Nanobody variants against an Aspergillus lipocalin-like protein

A leucine on a surface loop, beside a valine, marks this site on a lipocalin-like domain-containing protein from Aspergillus. All structures and binding effects here are computed rather than measured, and may be mistaken.

Target: MPSATGALSANFNNFTGKWNVEGYEAELHGNFSQSVENWQSDATLEYDNVQDLVGTFSVQSGPSYVGVLDISLTLTNQAGKQIKITGPLSSPISQRTPIAGQGSWSIRM

Starting nanobody: QVQLVESGGGLVQAGDSLRLACAASGITSGLVMMGWFRQAPGKEREYIARITRSDGSTYYADSVKGRYTISRDNAKNTAYLQMNSLKPEDTANYYCAALFRYYGGYSSGYESYWGQGTQVTVSS

The two are predicted to dock like this:
């Protein structure tokens, strides 16, 4: 599965991430449905096609979590394609929190 | 398989020091970080400290800064928690946790492992 190394962080329920994907600058922004402590991760983005990193997405409830030592997000875009983001937390948090949310990609050359 | 075994807990008096150890066995090269947490009766689990494998950087919860020091021995795959100036409020079950990057299969990911805990009791 193709992957890119980048960063994902959250401030309250707002999250942002950035990766260099096959020469494109892929950013995402969005909100979780609940707030968690502020956190950062040197996160890996796993995707099938760079074309899937467009438009809006949901953060799929069930498989997605933050904490205690890592994050794992499963995003589903409008076409039903899944994108996975995983990484260690730079500072652990006390509780593992299942999460959901929504957001959008911004991609440019 | 990875197993984490804590040791060093016990009953001490206020003002004493203790050193906890967490030894990881069955480890290969996937270790990312080790950390310490505690849970007092009737309270939520509390993060204490962590240390990374890559550069040994540390991060501490505010509640223990200046009193606790996390360290490790890479050759022994062991993390240590030095606890000084102990108070009755530090009484808790102390847990070690470790994060590993797994290397197999279709995609990469992370897996955490937890020890069974070691009790620290601080009497006045």
């Amino acid at each position: 599965m193709p992957s890119a190394t980048g960063a994902l962080s959250a401030n309250f329920n707002n999250f942002t991430g950035k990766w260099n994907v096959e020469g494109y600058e892929a950013e995402l922004h969005g909100n979780f449905s609940q707030s968690v402590e502020n956190w950062q991760s040197d996160a890996t983005l796993e995707y099938d096609n760079v074309q899937d990193l467009v438009g809006t997405f949901s953060v799929q409830s069930g498989p997605s979590y933050v904490g205690v030592l890592d994050i794992s997000l499963t995003l589903t875009n409008q076409a039903g394609k899944q994108i996975k983001i995983t990484g260690p937390l730079s500072s652990p948090i006390s509780q593992r929190t299942p999460i959901a949310g929504q957001g959008s990609w911004s991609i440019r050359m | 398989q990875v197993q984490l075994v804590e040791s060093g807990g016990g009953l001490v008096q206020a003002g004493d020091s203790l050193r906890l150890a967490c030894a990881a066995s069955g480890i290969t090269s996937g270790l990312v970080m080790m950390g310490w947490f505690r849970q007092a009766p009737g309270k939520e689990r509390e993060y204490i400290a962590r240390i990374t494998r890559s550069d040994g950087s540390t991060y501490y919860a505010d509640s223990v800064k200046g009193r606790y020091t996390i360290s490790r021995d890479n050759a022994k795959n062991t993390a240590y928690l030095q606890m000084n100036s102990l108070k009755p409020e530090d009484t808790a079950n102390y847990y070690c946790a470790a994060l590993f990057r797994y290397y197999g299969g279709y995609s990469s990911g992370y897996e955490s492992y937890w020890g069974q805990g070691t009790q620290v009791t601080v009497s006045s």

Numbering is sequential along each chain and follows no antibody scheme. The target's leucine, Leu69, meets binder Phe37 and Leu99, while its neighbor Val68 meets binder Phe37 and Trp114. Binder Arg45, Tyr47, Arg50 and Tyr59 line the target loop from Ser90 to Gln95, and CDR3 reaches the target strands around Glu46 and Pro88. Every change is in the binder and is made on the baseline, the best design so far, which is initially the starting nanobody.

1. Tyr106→Arg/Ser112→Tyr alters CDR3, where Tyr106 rests on target Met1 and Ser112 grazes target Leu69. The calculation strongly disfavors the pair. Arg106 forms a salt bridge with target Asp48, Tyr112 meets target Val68, and the backbone of binder Arg45 gains a hydrogen bond to target Ser94. These added contacts do not explain the loss, and neither change is tested alone.

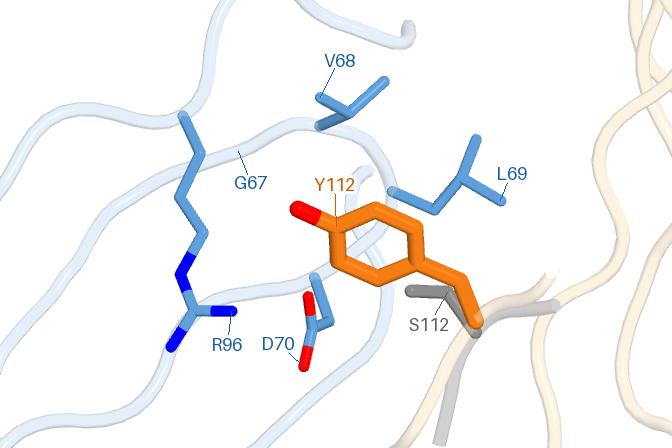
Ser112→Tyr near target Val68, Leu69 and Asp70, with the old side chain gray, the new one orange and target residues blue. Throughout, dashed lines are the polar contacts of just the one model drawn; only those that persist from model to model count as bonds in the text.

2. Tyr106→Trp/Ser107→Ile enlarges the ring lying against target Met1 and replaces a serine that lightly touches target Glu46 and Lys84. Predicted affinity decreases. Both new side chains contact Met1, and Ile107 also presses against Glu46. Covering a carboxylate with a nonpolar group may be costly, though the tryptophan could equally be responsible.

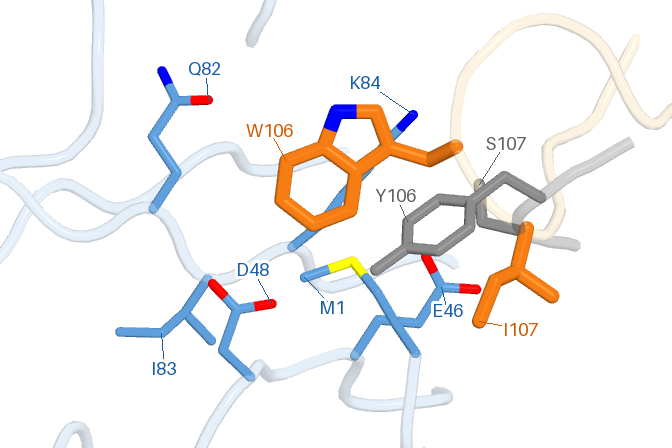
Tyr106→Trp/Ser107→Ile with target Met1, Glu46, Asp48 and Lys84.

3. Arg50→Lys changes a CDR2 residue that hydrogen-bonds to the backbone of target Ser90 and lies against target Pro92. It is predicted to impair binding. Lys50 keeps both contacts and adds a bond to the backbone of target Leu89, while binder Met33 settles onto target Leu69. The contacts show no obvious defect, but arginine's flat guanidinium group may suit this loop better than lysine's compact amine.

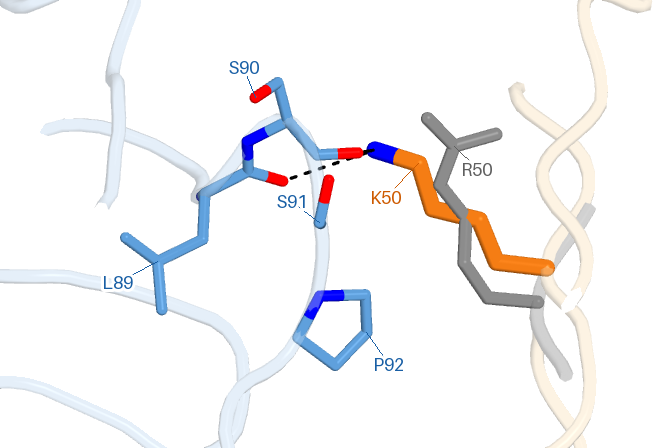
Arg50→Lys beside target Leu89, Ser90, Ser91 and Pro92.

4. Leu99→Gly/Tyr106→Phe removes a CDR3 side chain seated among target Leu69, Asp70 and Pro88, along with the hydroxyl of the ring on target Met1. The variant is predicted to be strongly deleterious. It yields no reliable model of the complex. Loss of leucine's nonpolar bulk is a plausible cause, although the changes are not separated.

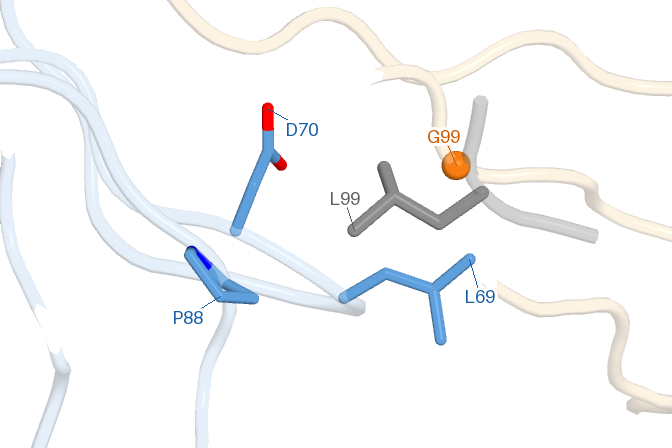
Leu99→Gly with target Leu69, Asp70 and Pro88.

5. Ala97→Gly/Leu99→Phe trims an alanine that skims target Leu69 and puts a ring in place of the leucine contacting target Leu69, Asp70 and Pro88. It underperforms badly in silico, and its placement on the target is uncertain. Phenylalanine may fit the leucine's space poorly, and glycine may loosen the base of CDR3.

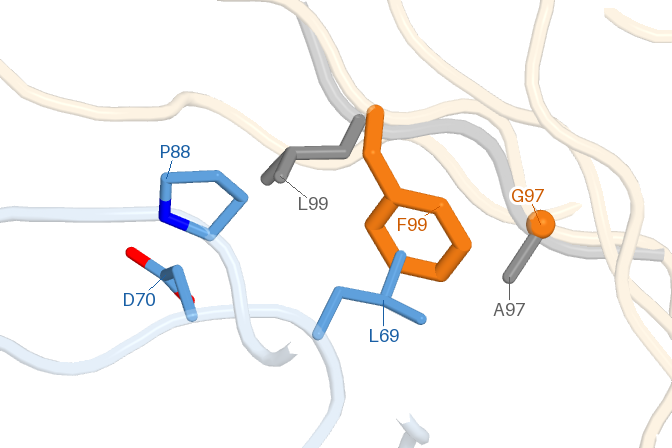
Ala97→Gly/Leu99→Phe laid onto the baseline pose, with target Leu69, Asp70 and Pro88.

6. Tyr106→Asp/Tyr110→Lys exchanges aromatic rings for charges. Tyr106 contacts target Met1, and Tyr110 lies across target Asp70, Thr86, Gly87 and Pro88. Predicted affinity decreases sharply, and no dependable binding arrangement emerges. Because glycine has no side chain, the strand at Gly87 probably offers a flat surface suited to a ring, but Asp106 may share the blame.

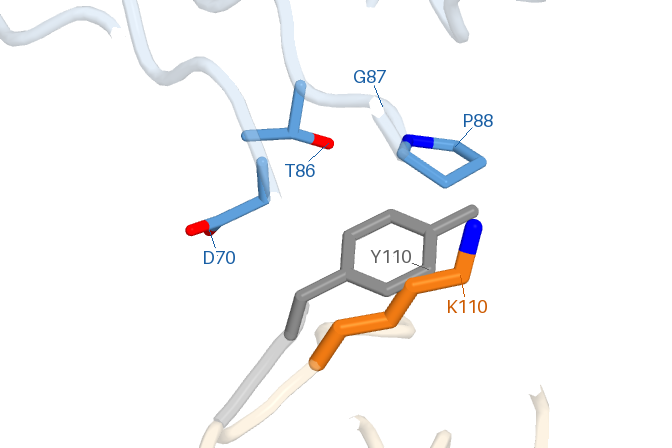
Tyr110→Lys laid onto the baseline pose, with target Asp70, Thr86, Gly87 and Pro88.

7. Met34→Ile/Arg101→Lys alters a CDR1 residue with no persistent target contact and a CDR3 residue that just reaches target Thr44. The pair is predicted to be beneficial and becomes the baseline. Ile34 also lacks a stable contact, Lys101 still only brushes Thr44, and binder Tyr106 loses its packing against target Met1. The contacts do not account for the gain, which might arise within the nanobody.

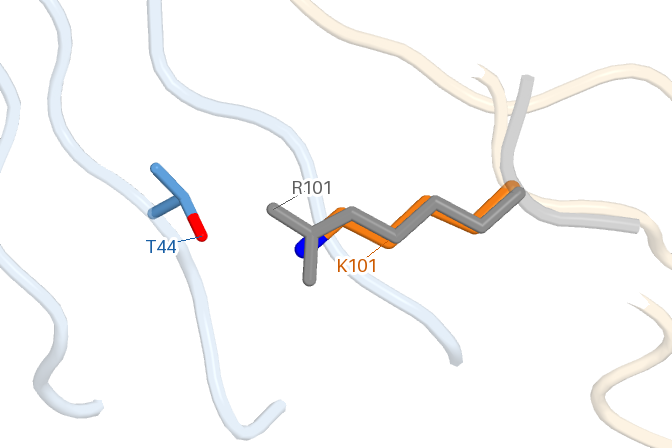
Arg101→Lys near target Thr44.

8. Val32→Leu lengthens a CDR1 side chain that rests on target Pro88 in the new baseline. The change is predicted to impair binding severely. Despite its size, Leu32 keeps no steady hold on the target, and the backbone of binder Tyr47 loses its hydrogen bond to target Ser94. The shorter valine may fit where leucine shifts the nanobody's seating.

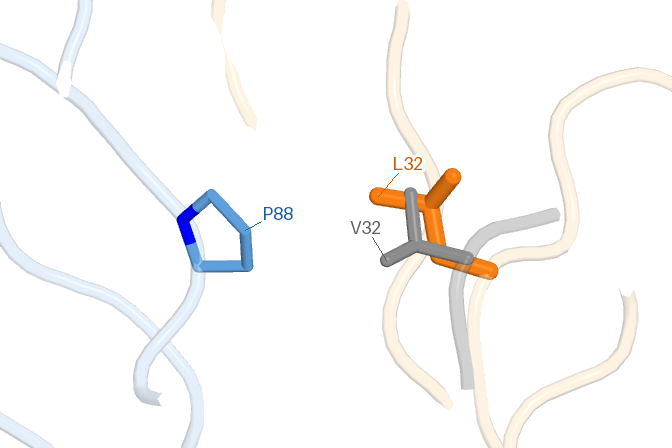
Val32→Leu beside target Pro88.

9. Tyr110→Arg replaces the ring spanning target Asp70, Thr86, Gly87 and Pro88. It is heavily disfavored by the calculation. Arg110 retains Thr86 and Gly87 but gives up Pro88 and Asp70, forming no salt bridge with the latter. Broad aromatic coverage seems to matter more here than complementary charge.

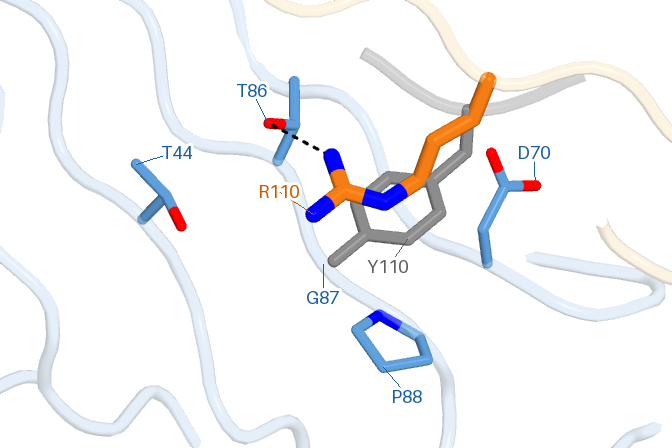
Tyr110→Arg with target Thr44, Asp70, Thr86, Gly87 and Pro88.

10. Met33→Ile/Ser107→Tyr changes residues with only glancing contacts: Met33 with target Leu69, Pro88, Leu89 and Pro92, and Ser107 with target Met1, Glu46 and Lys84. Predicted affinity decreases greatly. Ile33 grazes only Leu69 and Pro88. Tyr107 lies against Met1, Glu46 and Lys84 and hydrogen-bonds to the backbone of target Gln82, while binder Tyr106 regains Met1 and bonds to target Asp48. However, the backbones of binder Arg45 and Tyr47 lose their bonds to target Gln95 and Ser94. Gains at one edge may come at the expense of the other.

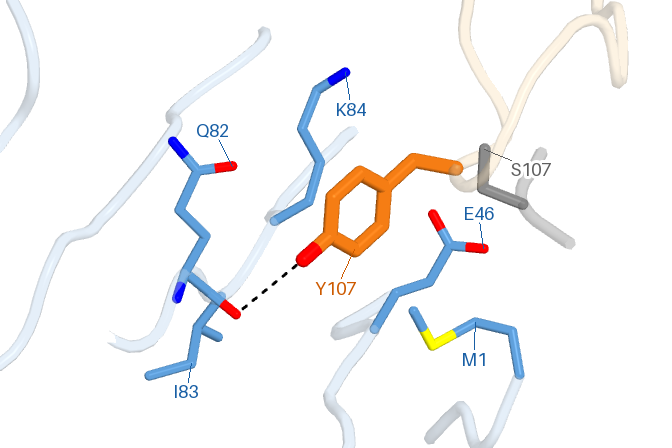
Ser107→Tyr with target Met1, Glu46, Gln82 and Lys84.

11. Leu99→Met substitutes an unbranched side chain for the leucine against target Leu69, Asp70 and Pro88. This is predicted to be highly deleterious, and the complex cannot be modelled with confidence. Since methionine is similar in size and also nonpolar, the position appears to depend on leucine's branched shape.

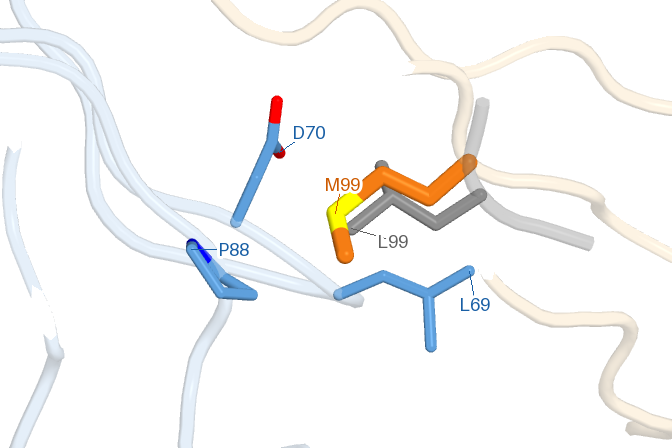
Leu99→Met with target Leu69, Asp70 and Pro88.

12. Phe100→Val/Gly104→Thr alters CDR3 positions that make no lasting contact with the target. The variant outperforms the baseline in silico and replaces it. Neither new residue engages the target, so contacts offer no explanation. Both are β-branched and restrict backbone motion, which might help hold CDR3 in a suitable shape.

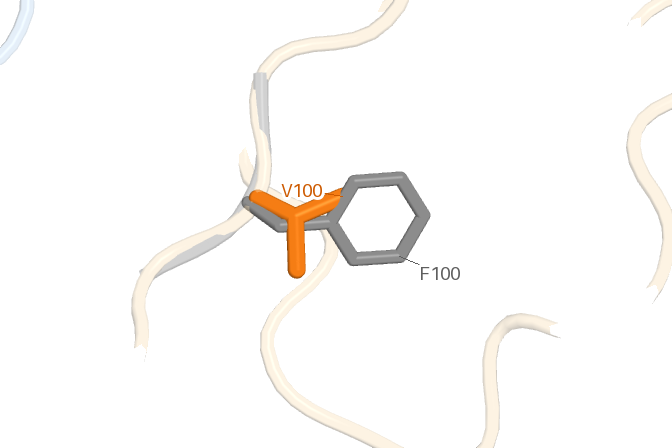
Phe100→Val, with no target residue close enough to be drawn.

13. Tyr110→Lys, now on its own, removes the ring covering target Asp70, Thr86, Gly87 and Pro88. The calculation strongly disfavors it and finds no trustworthy bound arrangement. As with arginine, a flexible, positively charged chain seems a poor substitute for an aromatic face.

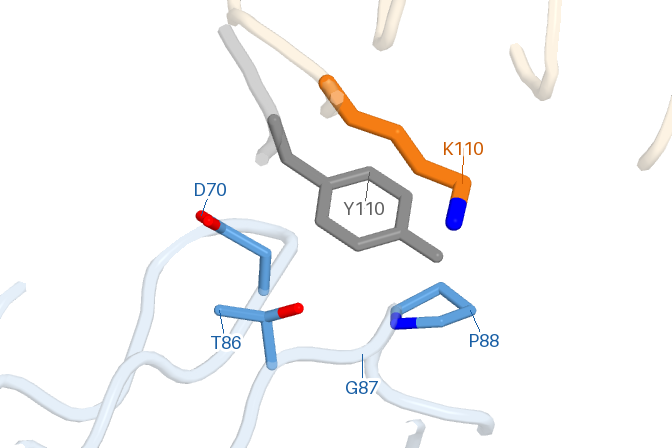
Tyr110→Lys superimposed on the baseline pose, with target Asp70, Thr86, Gly87 and Pro88.

14. Ser112→Thr adds a methyl group to a residue in faint contact with target Leu69. It is predicted to improve binding and joins the baseline. Thr112 lightly touches target Val68, Leu69 and Asp70, and binder Met33 now rests against Leu69. A small addition may tighten the fit around this loop, whereas the tyrosine in variant 1 may have been too large.

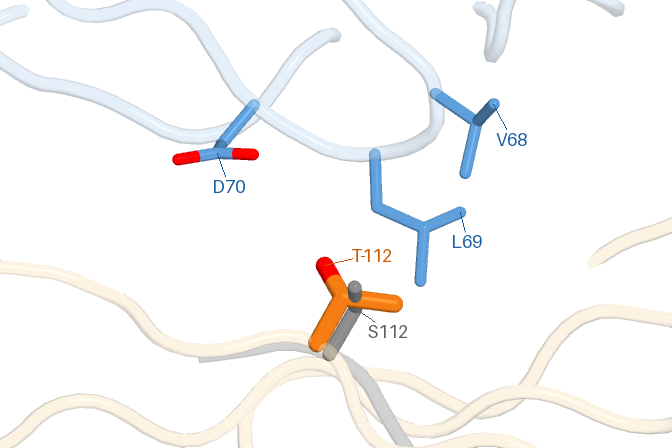
Ser112→Thr beside target Val68, Leu69 and Asp70.

15. Arg53→Trp/Tyr106→Ser replaces a CDR2 arginine with no regular target partner and a tyrosine that, in this baseline, lies on target Met1 and shares a backbone-to-backbone hydrogen bond with it. The pair is predicted to be neutral and is not kept. Trp53 makes no stable contact, and Ser106 still meets Met1, without the hydrogen bond. The ring at 106 looks dispensable, unless the changes offset each other.

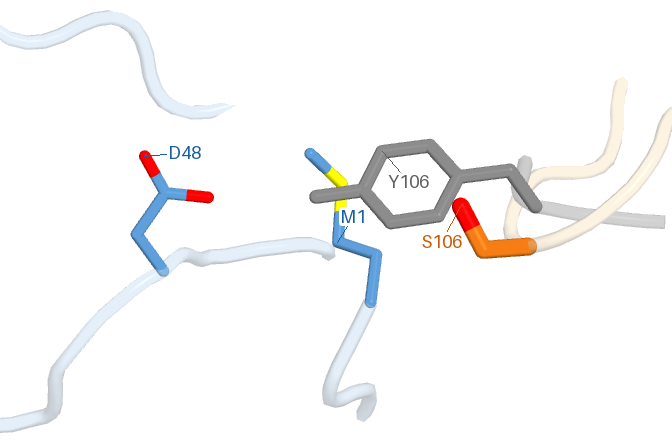
Tyr106→Ser with target Met1 and Asp48.

16. Ser108→Thr modifies a residue whose backbone hydrogen-bonds to target Glu46 and Lys84, and whose hydroxyl also bonds to Glu46. Predicted affinity is essentially unchanged, so serine stays. Thr108 retains only the backbone bond to Glu46, while binder Tyr47 gains packing against target Ser94. The lost bonds may be worth little, or the new packing may compensate.

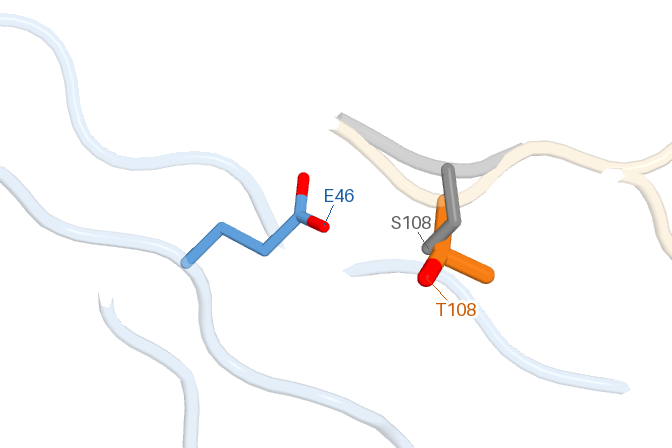
Ser108→Thr beside target Glu46.

17. Leu99→Phe/Ser107→Thr changes the leucine among target Leu69, Asp70 and Pro88, together with a serine that now hydrogen-bonds to target Glu46. The variant underperforms by a wide margin in silico, with no convincing bound structure. Phenylalanine is the likelier cause, given the other replacements of Leu99, but Thr107 is not tested separately.

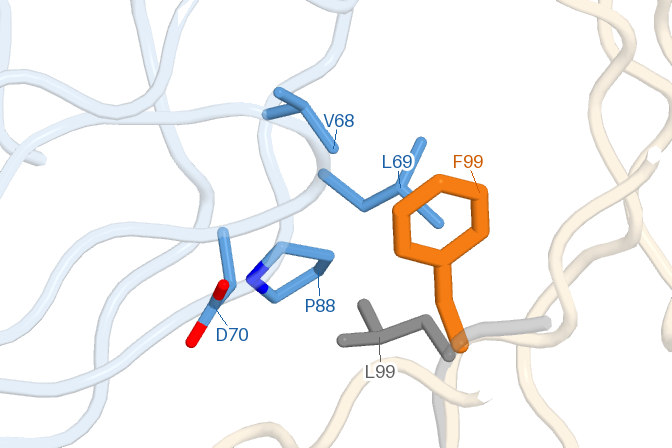
Leu99→Phe laid onto the baseline pose, with target Val68, Leu69, Asp70 and Pro88.

18. Tyr110→Phe removes just the hydroxyl from the ring over target Asp70, Thr86, Gly87 and Pro88. The change is predicted to be neutral, and the baseline keeps tyrosine. Phe110 covers the same residues, suggesting that the ring does the work and the hydroxyl adds little.

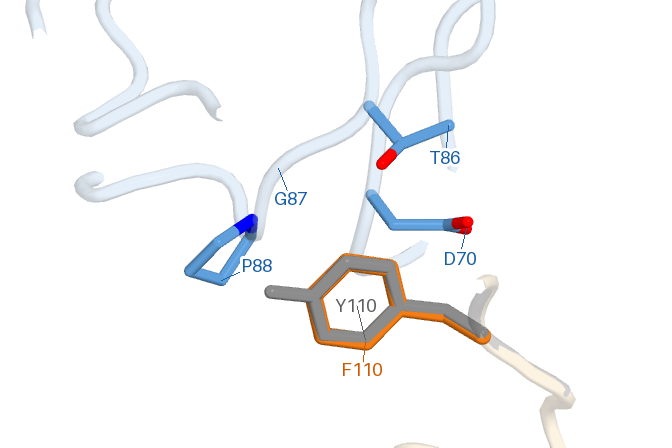
Tyr110→Phe with target Asp70, Thr86, Gly87 and Pro88.

The best design overall is variant 14, carrying Met34→Ile/Phe100→Val/Arg101→Lys/Gly104→Thr/Ser112→Thr. The calculation strongly favors it over the start and models its interface with confidence.

Final nanobody: QVQLVESGGGLVQAGDSLRLACAASGITSGLVMIGWFRQAPGKEREYIARITRSDGSTYYADSVKGRYTISRDNAKNTAYLQMNSLKPEDTANYYCAALVKYYTGYSSGYETYWGQGTQVTVSS

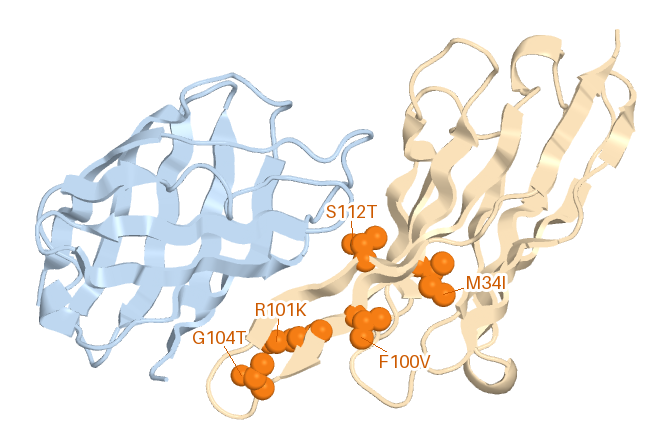
The whole final complex, with the target pale blue, the binder pale orange and side chains that differ from the start as orange spheres.

Against this target, the predictions favor closely fitted nonpolar side chains around its Val68, Leu69 and Pro88. In the binder, that means leucine at 99, tyrosine or phenylalanine at 110 across the target's Thr86–Pro88 strand, valine over leucine at 32, and threonine over serine at 112. Binder Met33, Phe37 and Trp114 complete this patch, though the last two are never varied. Along the target's Ser90–Gln95 loop, the predictions prefer arginine to lysine at binder position 50, and the backbone hydrogen bonds of binder Arg45 and Tyr47 appear worth preserving.

The predictions argue against replacing binder Leu99, placing a positive charge at 110, or adding bulk at 107 or a large ring at 112, although the evidence on those last two positions comes from paired changes. Binder positions 106 and 108 appear to accept small polar residues. Extra contacts alone are a poor guide: the predicted gains come from changes at or beyond the rim of the interface that leave its central side chains in place.